Substitution variants of an antibody Fv designed against a YdhG-like protein

The target is a YdhG-like domain-containing protein from Pseudoalteromonas.

Target sequence: MSLKTQANQITLVECLHNVETKREDEAKTLLALFTKVTNEQAVVWGKDIIGFGHYTYKHNSGSSEKWPLTGFSPRKTKLCIYIMPGFEDETIKTLLNQLGKHSLGKSCLYITNLAKVDLTILAQIITRSLNIMQQRYPQL

Starting Fv, numbered sequentially along each chain: VH: QVQLQESGPGLVKPSQTLSLTCSFSGFVWEFNIEGIGWIRQPSGKGLEWLAHIWGDDDKYYNPSLKSRLTISKDTSKNQVSLKITSVTAADTAVYFCARWNEEDQELDSWGQGTLVTVSS VL: DIQMTQSTSSLSASVGDRVTITCRASQSIGDQLNWYQQKPGKAVKLLIYWADDLASGVPSRFSGSGSGTDYTLTISSLQQEDFATYFCQQHKSSTTTFGQGTKLEIK

Structure prediction before any mutation:
């Protein structure tokens, strides 16, 4: 199977143009945070996913897809933070208890107000996520 | 646009295995933010969630039916399959597949459904 | 398992009416609730997600409200095309559940 979405289809400037004013400052804060933590350049995936790094996932069928290692999407009502290992890791659970106001999905950490979370703890969650991903997907 | 279409046998005899296929198009398996799920609706009754599968092959099942359900995917064919073993008349329903959007946590695209009748 | 209850199974109304449909969760679900519309012969349609966010392409006469365990879908001025069955869904748990549905019928 061929990859359906590839990075660099639109510029970061174009992606941020569609972000609500409330989210614009938060998006800039997260952009700086992710860039520092990941040491990767931001790359837009699809329309509104600001991704950092990538890996190749291989399906049981033998087909493969390229996915971002981590990133965020500034949505109308919330920020989505992509934590690809999910939230079962005990270190991530401990950090989440210290993070501040949030909610969880399968691989998304949802934040409705960035001012209500500790960015140092968020950085540690992202770092831990990257360490887990590097163990699962050795040098891509 | 996202499109999903169910296919199934129409009629199944009691004690047999029901096999369903969801064929989909118009979206990308972009990392772990899309899943495909199965929901059923017996005639005149409400919706019952059965199972979800995610791009990383993570699977979730309705606990009351878990022992009888198997969900799987074939990414190269853009298909998701559901099997229900040991069917009875209680399994007679319209079966829907639908896409789960993790970012907004909703079933944002549904197939039209396929009727399966369990009858001898 | 989080149970969702729609206490009214059927509701009769006329075009132009304001209609309210309710949904109660067996425990607090933190606004992780969606509303869906079902018409015979048509694909099920998402109306509202996260309790009060309107889905794309859904008319503004639809709105959601509520918190904790009690949630409401409101249609401010009922139209002919709004006669359908409406379901709520919780997504707080990884084992999502639906309410039993409320059928909105023409009076």
């Amino acid at each position: 199977m061929s990859l359906k979405t590839q990075a660099n289809q639109i510029t970061l400037v174009e992606c941020l143009h569609n972000v609500e004013t409330k989210r614009e400052d938060e998006a800039k804060t997260l952009l700086a945070l992710f860039t520092k933590v990941t040491n990767e350049q931001a790359v837009v995936w699809g329309k509104d996913i600001i991704g950092f790094g990538h890996y190749t996932y291989k399906h049981n069928s033998g087909s493969s897809e390229k996915w971002p290692l981590t990133g965020f999407s500034p949505r109308k009502t919330k920020l989505c933070i992509y934590i690809m290992p999910g939230f079962e890791d005990e270190t991530i659970k401990t950090l989440l208890n210290q993070l501040g106001k949030h909610s969880l999905g399968k691989s998304c950490l949802y934040i409705t107000n960035l001012a209500k979370v500790d960015l140092t703890i968020l950085a540690q969650i992202i770092t831990r996520s990257l360490n887990i991903m590097q163990q699962r997907y050795p040098q891509l | 646009q996202v499109q999903l279409q169910e296919s199934g046998p129409g009629l199944v005899k009691p004690s047999q295995t029901l096999s369903l296929t969801c064929s989909f198009s118009g979206f990308v398996w972009e990392f772990n933010i899309e899943g495909i799920g199965w929901i059923r609706q017996p005639s005149g009754k409400g919706l019952e969630w059965l199972a979800h599968i995610w791009g990383d092959d993570d699977k979730y099942y309705n606990p009351s039916l878990k022992s009888r359900l198997t969900i799987s995917k074939d990414t190269s064919k853009n298909q998701v399959s559901l099997k229900i073993t040991s069917v009875t008349a209680a399994d007679t329903a319209v079966y829907f597949c639908a896409r789960w959007n993790e970012e907004d946590q909703e079933l944002d695209s549904w197939g039209q459904g396929t009727l399966v009748t369990v009858s001898s | 398992d989080i149970q969702m209850t729609q206490s009214t199974s059927s509701l009769s109304a006329s075009v132009g009416d304001r209609v309210t449909i309710t949904c109660r969760a067996s425990q607090s679900i933190g606004d992780q609730l969606n509303w869906y519309q079902q018409k015979p012969g048509k694909a099920v349609k998402l109306l509202i997600y996260w309790a009060d966010d309107l889905a794309s392409g859904v008319p503004s006469r639809f709105s959601g409200s509520g918190s904790g365990t009690d949630y409401t879908l409101t249609i401010s001025s009922l139209q002919q095309e709004d006669f359908a069955t409406y379901f709520c869904q919780q997504h707080k748990s990884s084992t999502t559940t639906f309410g039993q549905g409320t059928k909105l019928e023409i009076k």

All structures and effects on binding described here are computed predictions, not laboratory measurements.

(1) Heavy p.Asp56Tyr replaces a CDR-H2 aspartate that forms a salt bridge with target Lys106. Introduced into the starting Fv, the initial parent sequence, it produces a large loss in predicted binding. The variant cannot be placed reliably on the target. A bulky, neutral ring probably cannot stand in for a carboxylate beside this lysine, and the aspartate is retained.

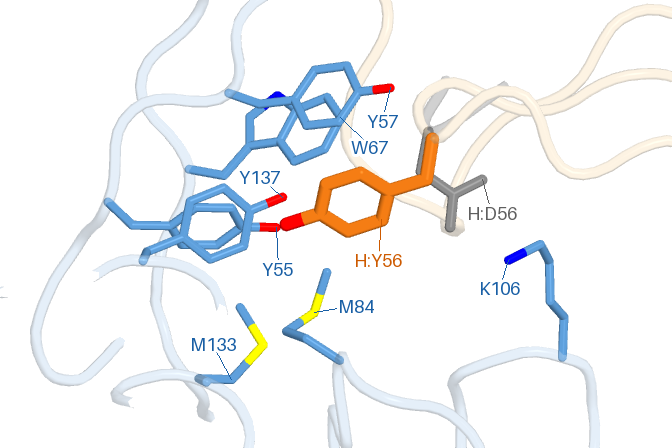
Heavy p.Asp56Tyr overlaid on the parent pose, with the old side chain gray, the new one orange and target residues, including Tyr57, Met84 and Lys106, blue. The close-ups each come from a single predicted structure, whose polar contacts are dashed; some don't hold up in repeat predictions, and the text doesn't count them.

(2) The binder is altered by heavy p.Asp57Glu, at a CDR-H2 position with no consistent target contact. Its predicted grip stays about as it was. The longer glutamate reaches target Asn60, resting against it and forming a hydrogen bond, while heavy Glu30 gains contact with target Leu3. These additions appear to be worth little, and the substitution is not carried forward.

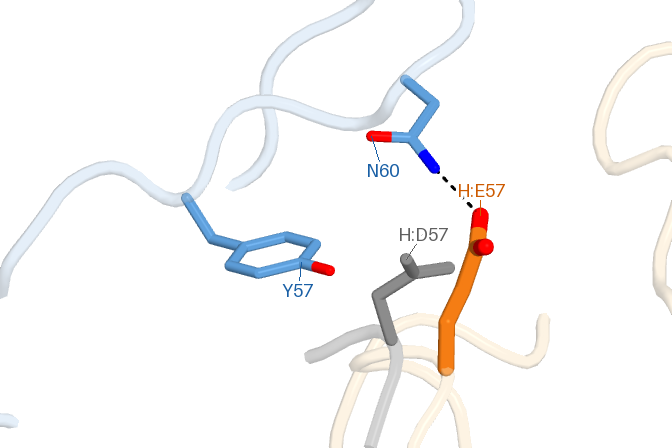
Heavy p.Asp57Glu with target Tyr57 and Asn60.

(3) Heavy p.Gln105Ile changes a CDR-H3 glutamine that lies against target Tyr110. The variant shows sharply reduced predicted binding relative to the parent sequence and is set aside. No dependable model of the complex emerges. The branched, nonpolar isoleucine may fit poorly where a flexible, polar side chain meets the tyrosine ring.

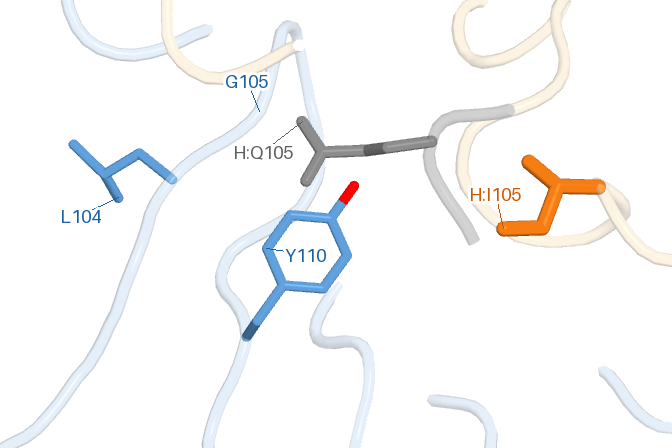
Heavy p.Gln105Ile overlaid on the parent pose, with target Leu104, Gly105 and Tyr110.

(4) Heavy p.Val28Ser and heavy p.Phe31Pro are made together in CDR-H1, where the valine touches target Lys4 and the phenylalanine sits against target Ile49, Trp67 and Pro68. The double mutant is expected to bind more avidly than the parent sequence, which it replaces. Heavy Ser28 now meets target Leu3, and heavy Pro31 rests on target Tyr57 and Trp67. Nearby, heavy Asn32 gains a hydrogen bond to the backbone of target Met84 and contact with target Ser107, while heavy Ile33 reaches target Trp67. The loop seems to settle more favorably as a whole, but neither substitution can be credited alone.

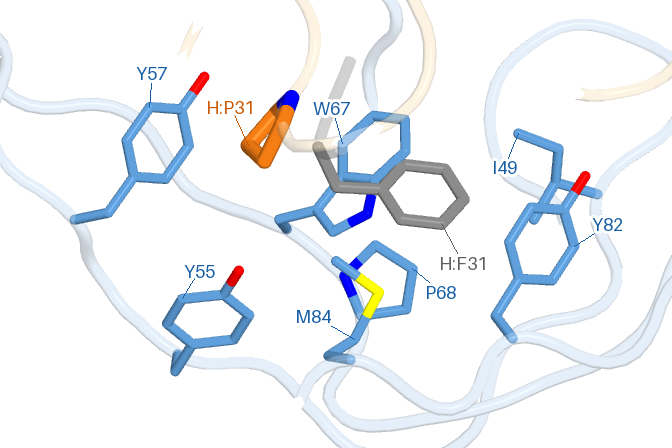
Heavy p.Phe31Pro with target residues including Ile49, Tyr57, Trp67 and Pro68.

(5) Heavy p.Gln105Tyr puts an aromatic ring in place of the glutamine that contacts target Tyr110. Modelled with the target, the variant is seemingly a far weaker binder than the parent sequence, and its position is uncertain. Since isoleucine also fares badly, the site may need the slender shape or the amide of glutamine, which is kept.

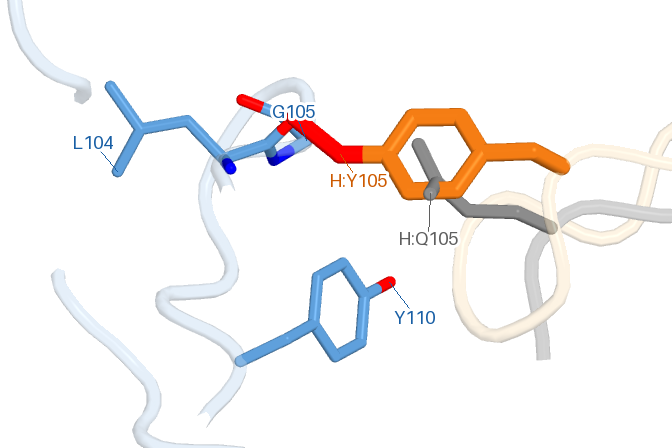
Heavy p.Gln105Tyr with target Leu104, Gly105 and Tyr110.

(6) Light p.Asp52Ser removes a charge from a CDR-L2 position that makes no persistent contact with the target. The predicted outcome is a more stable complex, and the variant becomes the parent sequence. The serine makes no persistent contact either, and heavy Asp104 loses its salt bridge to target Lys78. The contacts do not explain the gain.

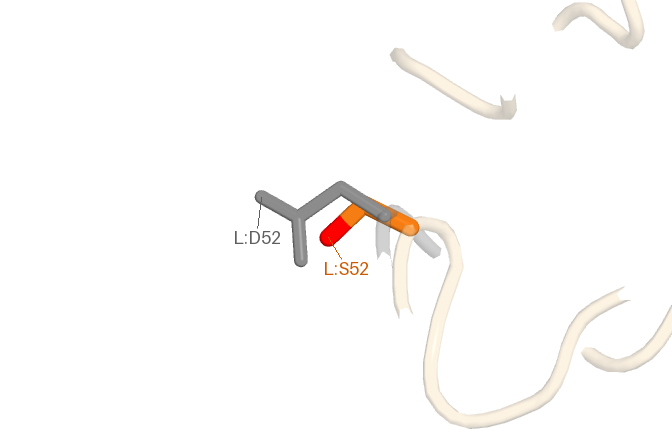
Light p.Asp52Ser, with no target residue close enough to be drawn.

(7) Heavy p.Pro31Leu replaces the proline lying against target Tyr57 and Trp67. Introduced into the parent sequence, it produces essentially no net change in predicted binding. Leucine touches target Ile49, Trp67 and Pro68, as phenylalanine does in the starting Fv. Heavy Asp56 and Thr75 gain contact with target Tyr57 and His59, respectively, whereas heavy Glu30 parts from target Trp67 and heavy Asn32 from target Ser107. Gains and losses plausibly cancel, suggesting that this hydrophobic patch accepts more than one nonpolar shape. Proline is retained.

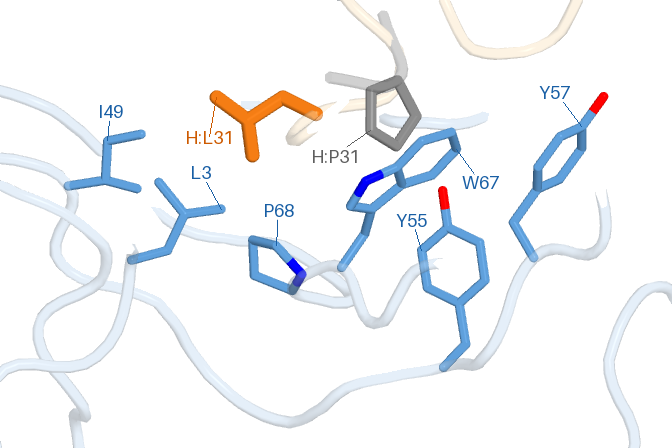
Heavy p.Pro31Leu with target residues including Ile49, Tyr57, Trp67 and Pro68.

(8) The binder is altered by heavy p.Asp104Tyr, at a CDR-H3 aspartate that forms a salt bridge with target Arg75. Its modelled grip is thereby loosened, and the parent sequence stands. The tyrosine only grazes that arginine. Heavy Glu103 is no longer close to the like charge of target Asp48, but any relief apparently fails to repay the lost ion pair.

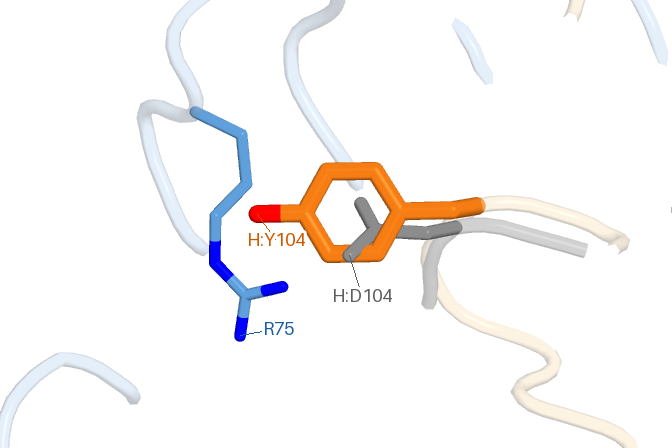
Heavy p.Asp104Tyr with target Arg75.

(9) Heavy p.Arg99Phe changes a CDR-H3 residue with no stable target contact. The variant shows reduced computed binding and is not kept. Phenylalanine likewise fails to engage the target, but other contacts shift. Heavy Gly55 gains a backbone hydrogen bond to target Tyr57, and heavy Asn32 bonds to target Ser107 through its side chain instead of its backbone. Heavy Glu102 loses its hydrogen bond to the backbone of target Ser107, and heavy Asp104 its salt bridge to target Arg75. Heavy Arg99 may therefore act indirectly, by holding the acidic loop in shape.

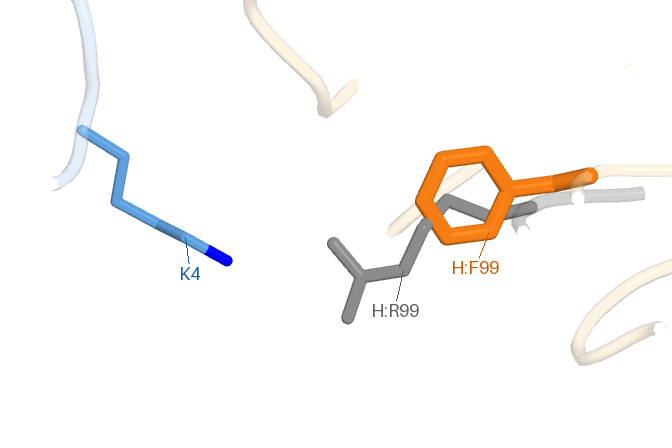
Heavy p.Arg99Phe with target Lys4.

(10) Heavy p.Ser28Asp is combined with heavy p.Glu102Leu. The serine touches target Leu3 and hydrogen-bonds to the backbone of target Lys4. The glutamate lies along target Gly105, Lys106 and Cys108, with hydrogen bonds to target Tyr110 and to the backbone of target Lys106 and Ser107. The mutant is expected to bind much less avidly than the parent sequence and is discarded. It adopts no well-defined binding mode. Leucine cannot reproduce the carboxylate's hydrogen bonds, which is a likely cause, although the new aspartate may contribute.

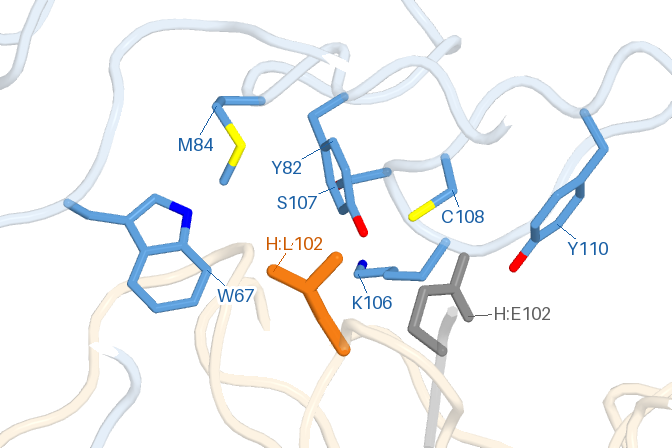
Heavy p.Glu102Leu with target residues including Lys106, Ser107, Cys108 and Tyr110.

(11) Heavy p.Glu102Ser shortens the same hydrogen-bonding glutamate, and light p.Tyr49Glu accompanies it at a framework position without regular target contact. Modelled in complex with the target, the variant is seemingly a much weaker binder, and neither substitution is kept. Heavy Ser102 preserves only the hydrogen bond from its own backbone to target Tyr110, while heavy Asn32 again switches to its side chain to bond with target Ser107. Serine is probably too short to reach the target backbone, but an effect of the light chain substitution cannot be excluded.

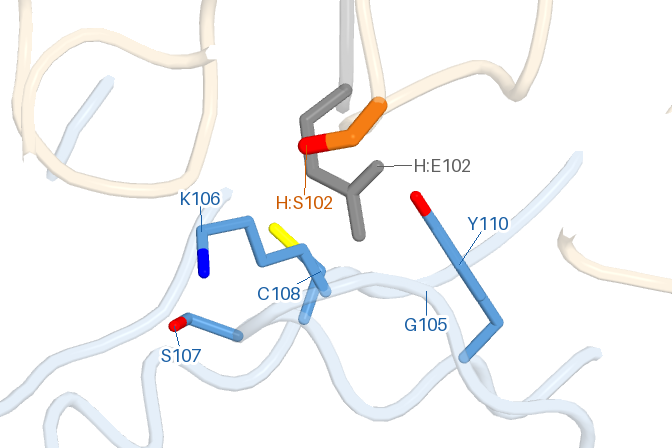
Heavy p.Glu102Ser with target Gly105, Lys106, Ser107, Cys108 and Tyr110.

(12) Heavy p.Gly55Leu adds a side chain at a CDR-H2 position that has no sustained contact with the target. The computed outcome is stabilization of the complex, and the variant becomes the parent sequence. Leucine lies against target Tyr57, heavy Glu30 gains a salt bridge to target Lys4, and heavy Asn32 trades its backbone hydrogen bond to target Ser107 for a side-chain one. Covering the aromatic ring with a nonpolar group plausibly accounts for much of the gain.

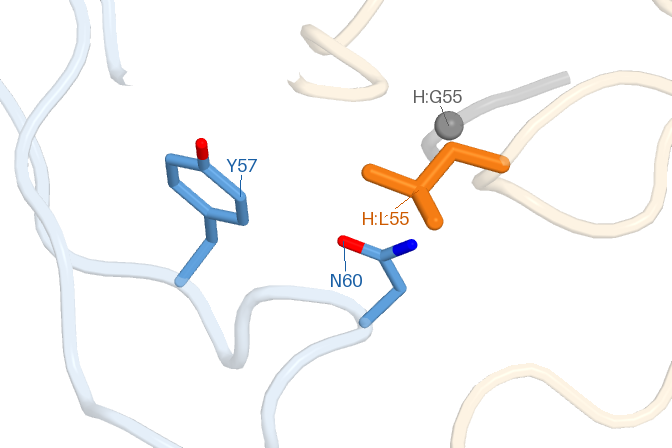
Heavy p.Gly55Leu with target Tyr57 and Asn60.

(13) Heavy p.Pro31Glu replaces the proline that contacts target Tyr57 and Trp67 and hydrogen-bonds to the latter through its backbone. Introduced into the parent sequence, it produces a large loss in predicted binding and is not adopted. No reliable placement is obtained. Phenylalanine, proline and leucine are all accommodated here, so the likely difficulty is a charge set against a hydrophobic surface.

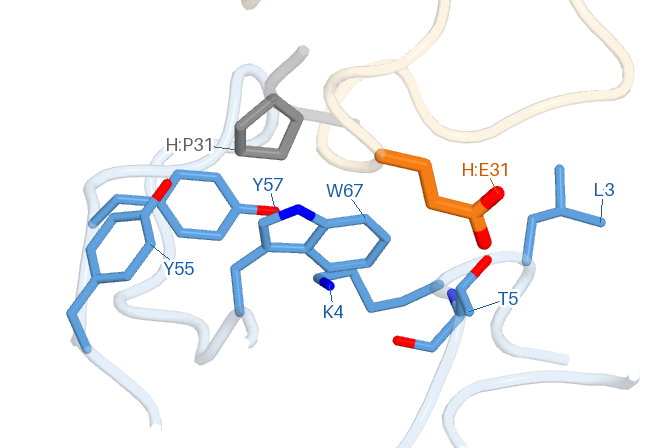
Heavy p.Pro31Glu overlaid on the parent pose, with target residues including Tyr55, Tyr57 and Trp67.

(14) The binder is altered by heavy p.Glu102Tyr and heavy p.Glu103Ser. The first glutamate hydrogen-bonds to target Tyr110 and to the target backbone from Lys106 to Cys108. The second, although close to target Asp48, forms a salt bridge with target Arg75 and a hydrogen bond with target Tyr82. The predicted grip is greatly loosened, and the parent sequence stands. The complex is too uncertain for new contacts to be assigned. Removing both carboxylates probably dismantles this polar network, though their shares cannot be separated.

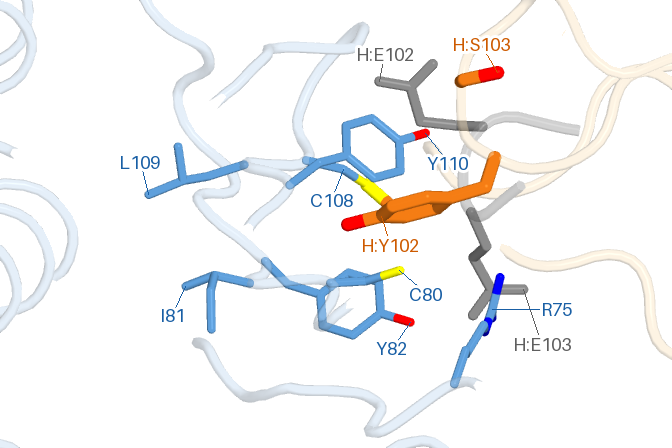
Heavy p.Glu102Tyr and heavy p.Glu103Ser with target residues including Arg75, Tyr82, Cys108 and Tyr110.

The highest-ranked design is variant 12, which carries heavy p.Val28Ser, p.Phe31Pro and p.Gly55Leu with light p.Asp52Ser. It is predicted to bind far better than the starting Fv, and its interface is modelled with confidence.

Final sequence: VH: QVQLQESGPGLVKPSQTLSLTCSFSGFSWEPNIEGIGWIRQPSGKGLEWLAHIWLDDDKYYNPSLKSRLTISKDTSKNQVSLKITSVTAADTAVYFCARWNEEDQELDSWGQGTLVTVSS VL: DIQMTQSTSSLSASVGDRVTITCRASQSIGDQLNWYQQKPGKAVKLLIYWASDLASGVPSRFSGSGSGTDYTLTISSLQQEDFATYFCQQHKSSTTTFGQGTKLEIK

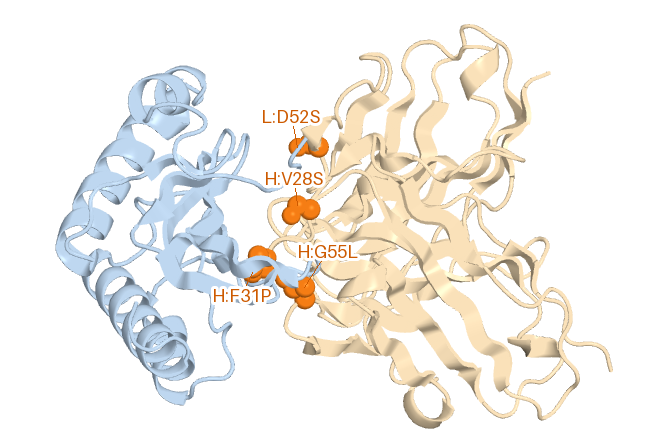
The whole final complex, with the target pale blue, the binder pale orange and the side chains that differ from the start as orange spheres.

The predictions favor a binder that presents carboxylates to the target's basic residues. Heavy Asp56 and Asp58 pair with target Lys106, heavy Glu103 with target Arg75, heavy Asp104 with target Arg75 and Lys78, and heavy Glu30 with target Lys4. Heavy Glu102 appears central because it reaches the target backbone from Lys106 to Cys108, although it is never substituted alone. Glutamine is favored at heavy position 105, where it shares target Tyr110 with light Trp50.

Around target Tyr57 and Trp67, the predictions favor nonpolar side chains: leucine at heavy position 55, and proline or leucine at heavy position 31 alongside heavy Ser28. Outside direct contact, they favor heavy Arg99 and light Ser52. They disfavor tyrosine in place of heavy Asp56 or Asp104, isoleucine or tyrosine at heavy position 105, a negative charge at heavy position 31, and every tested combination that gives up heavy Glu102.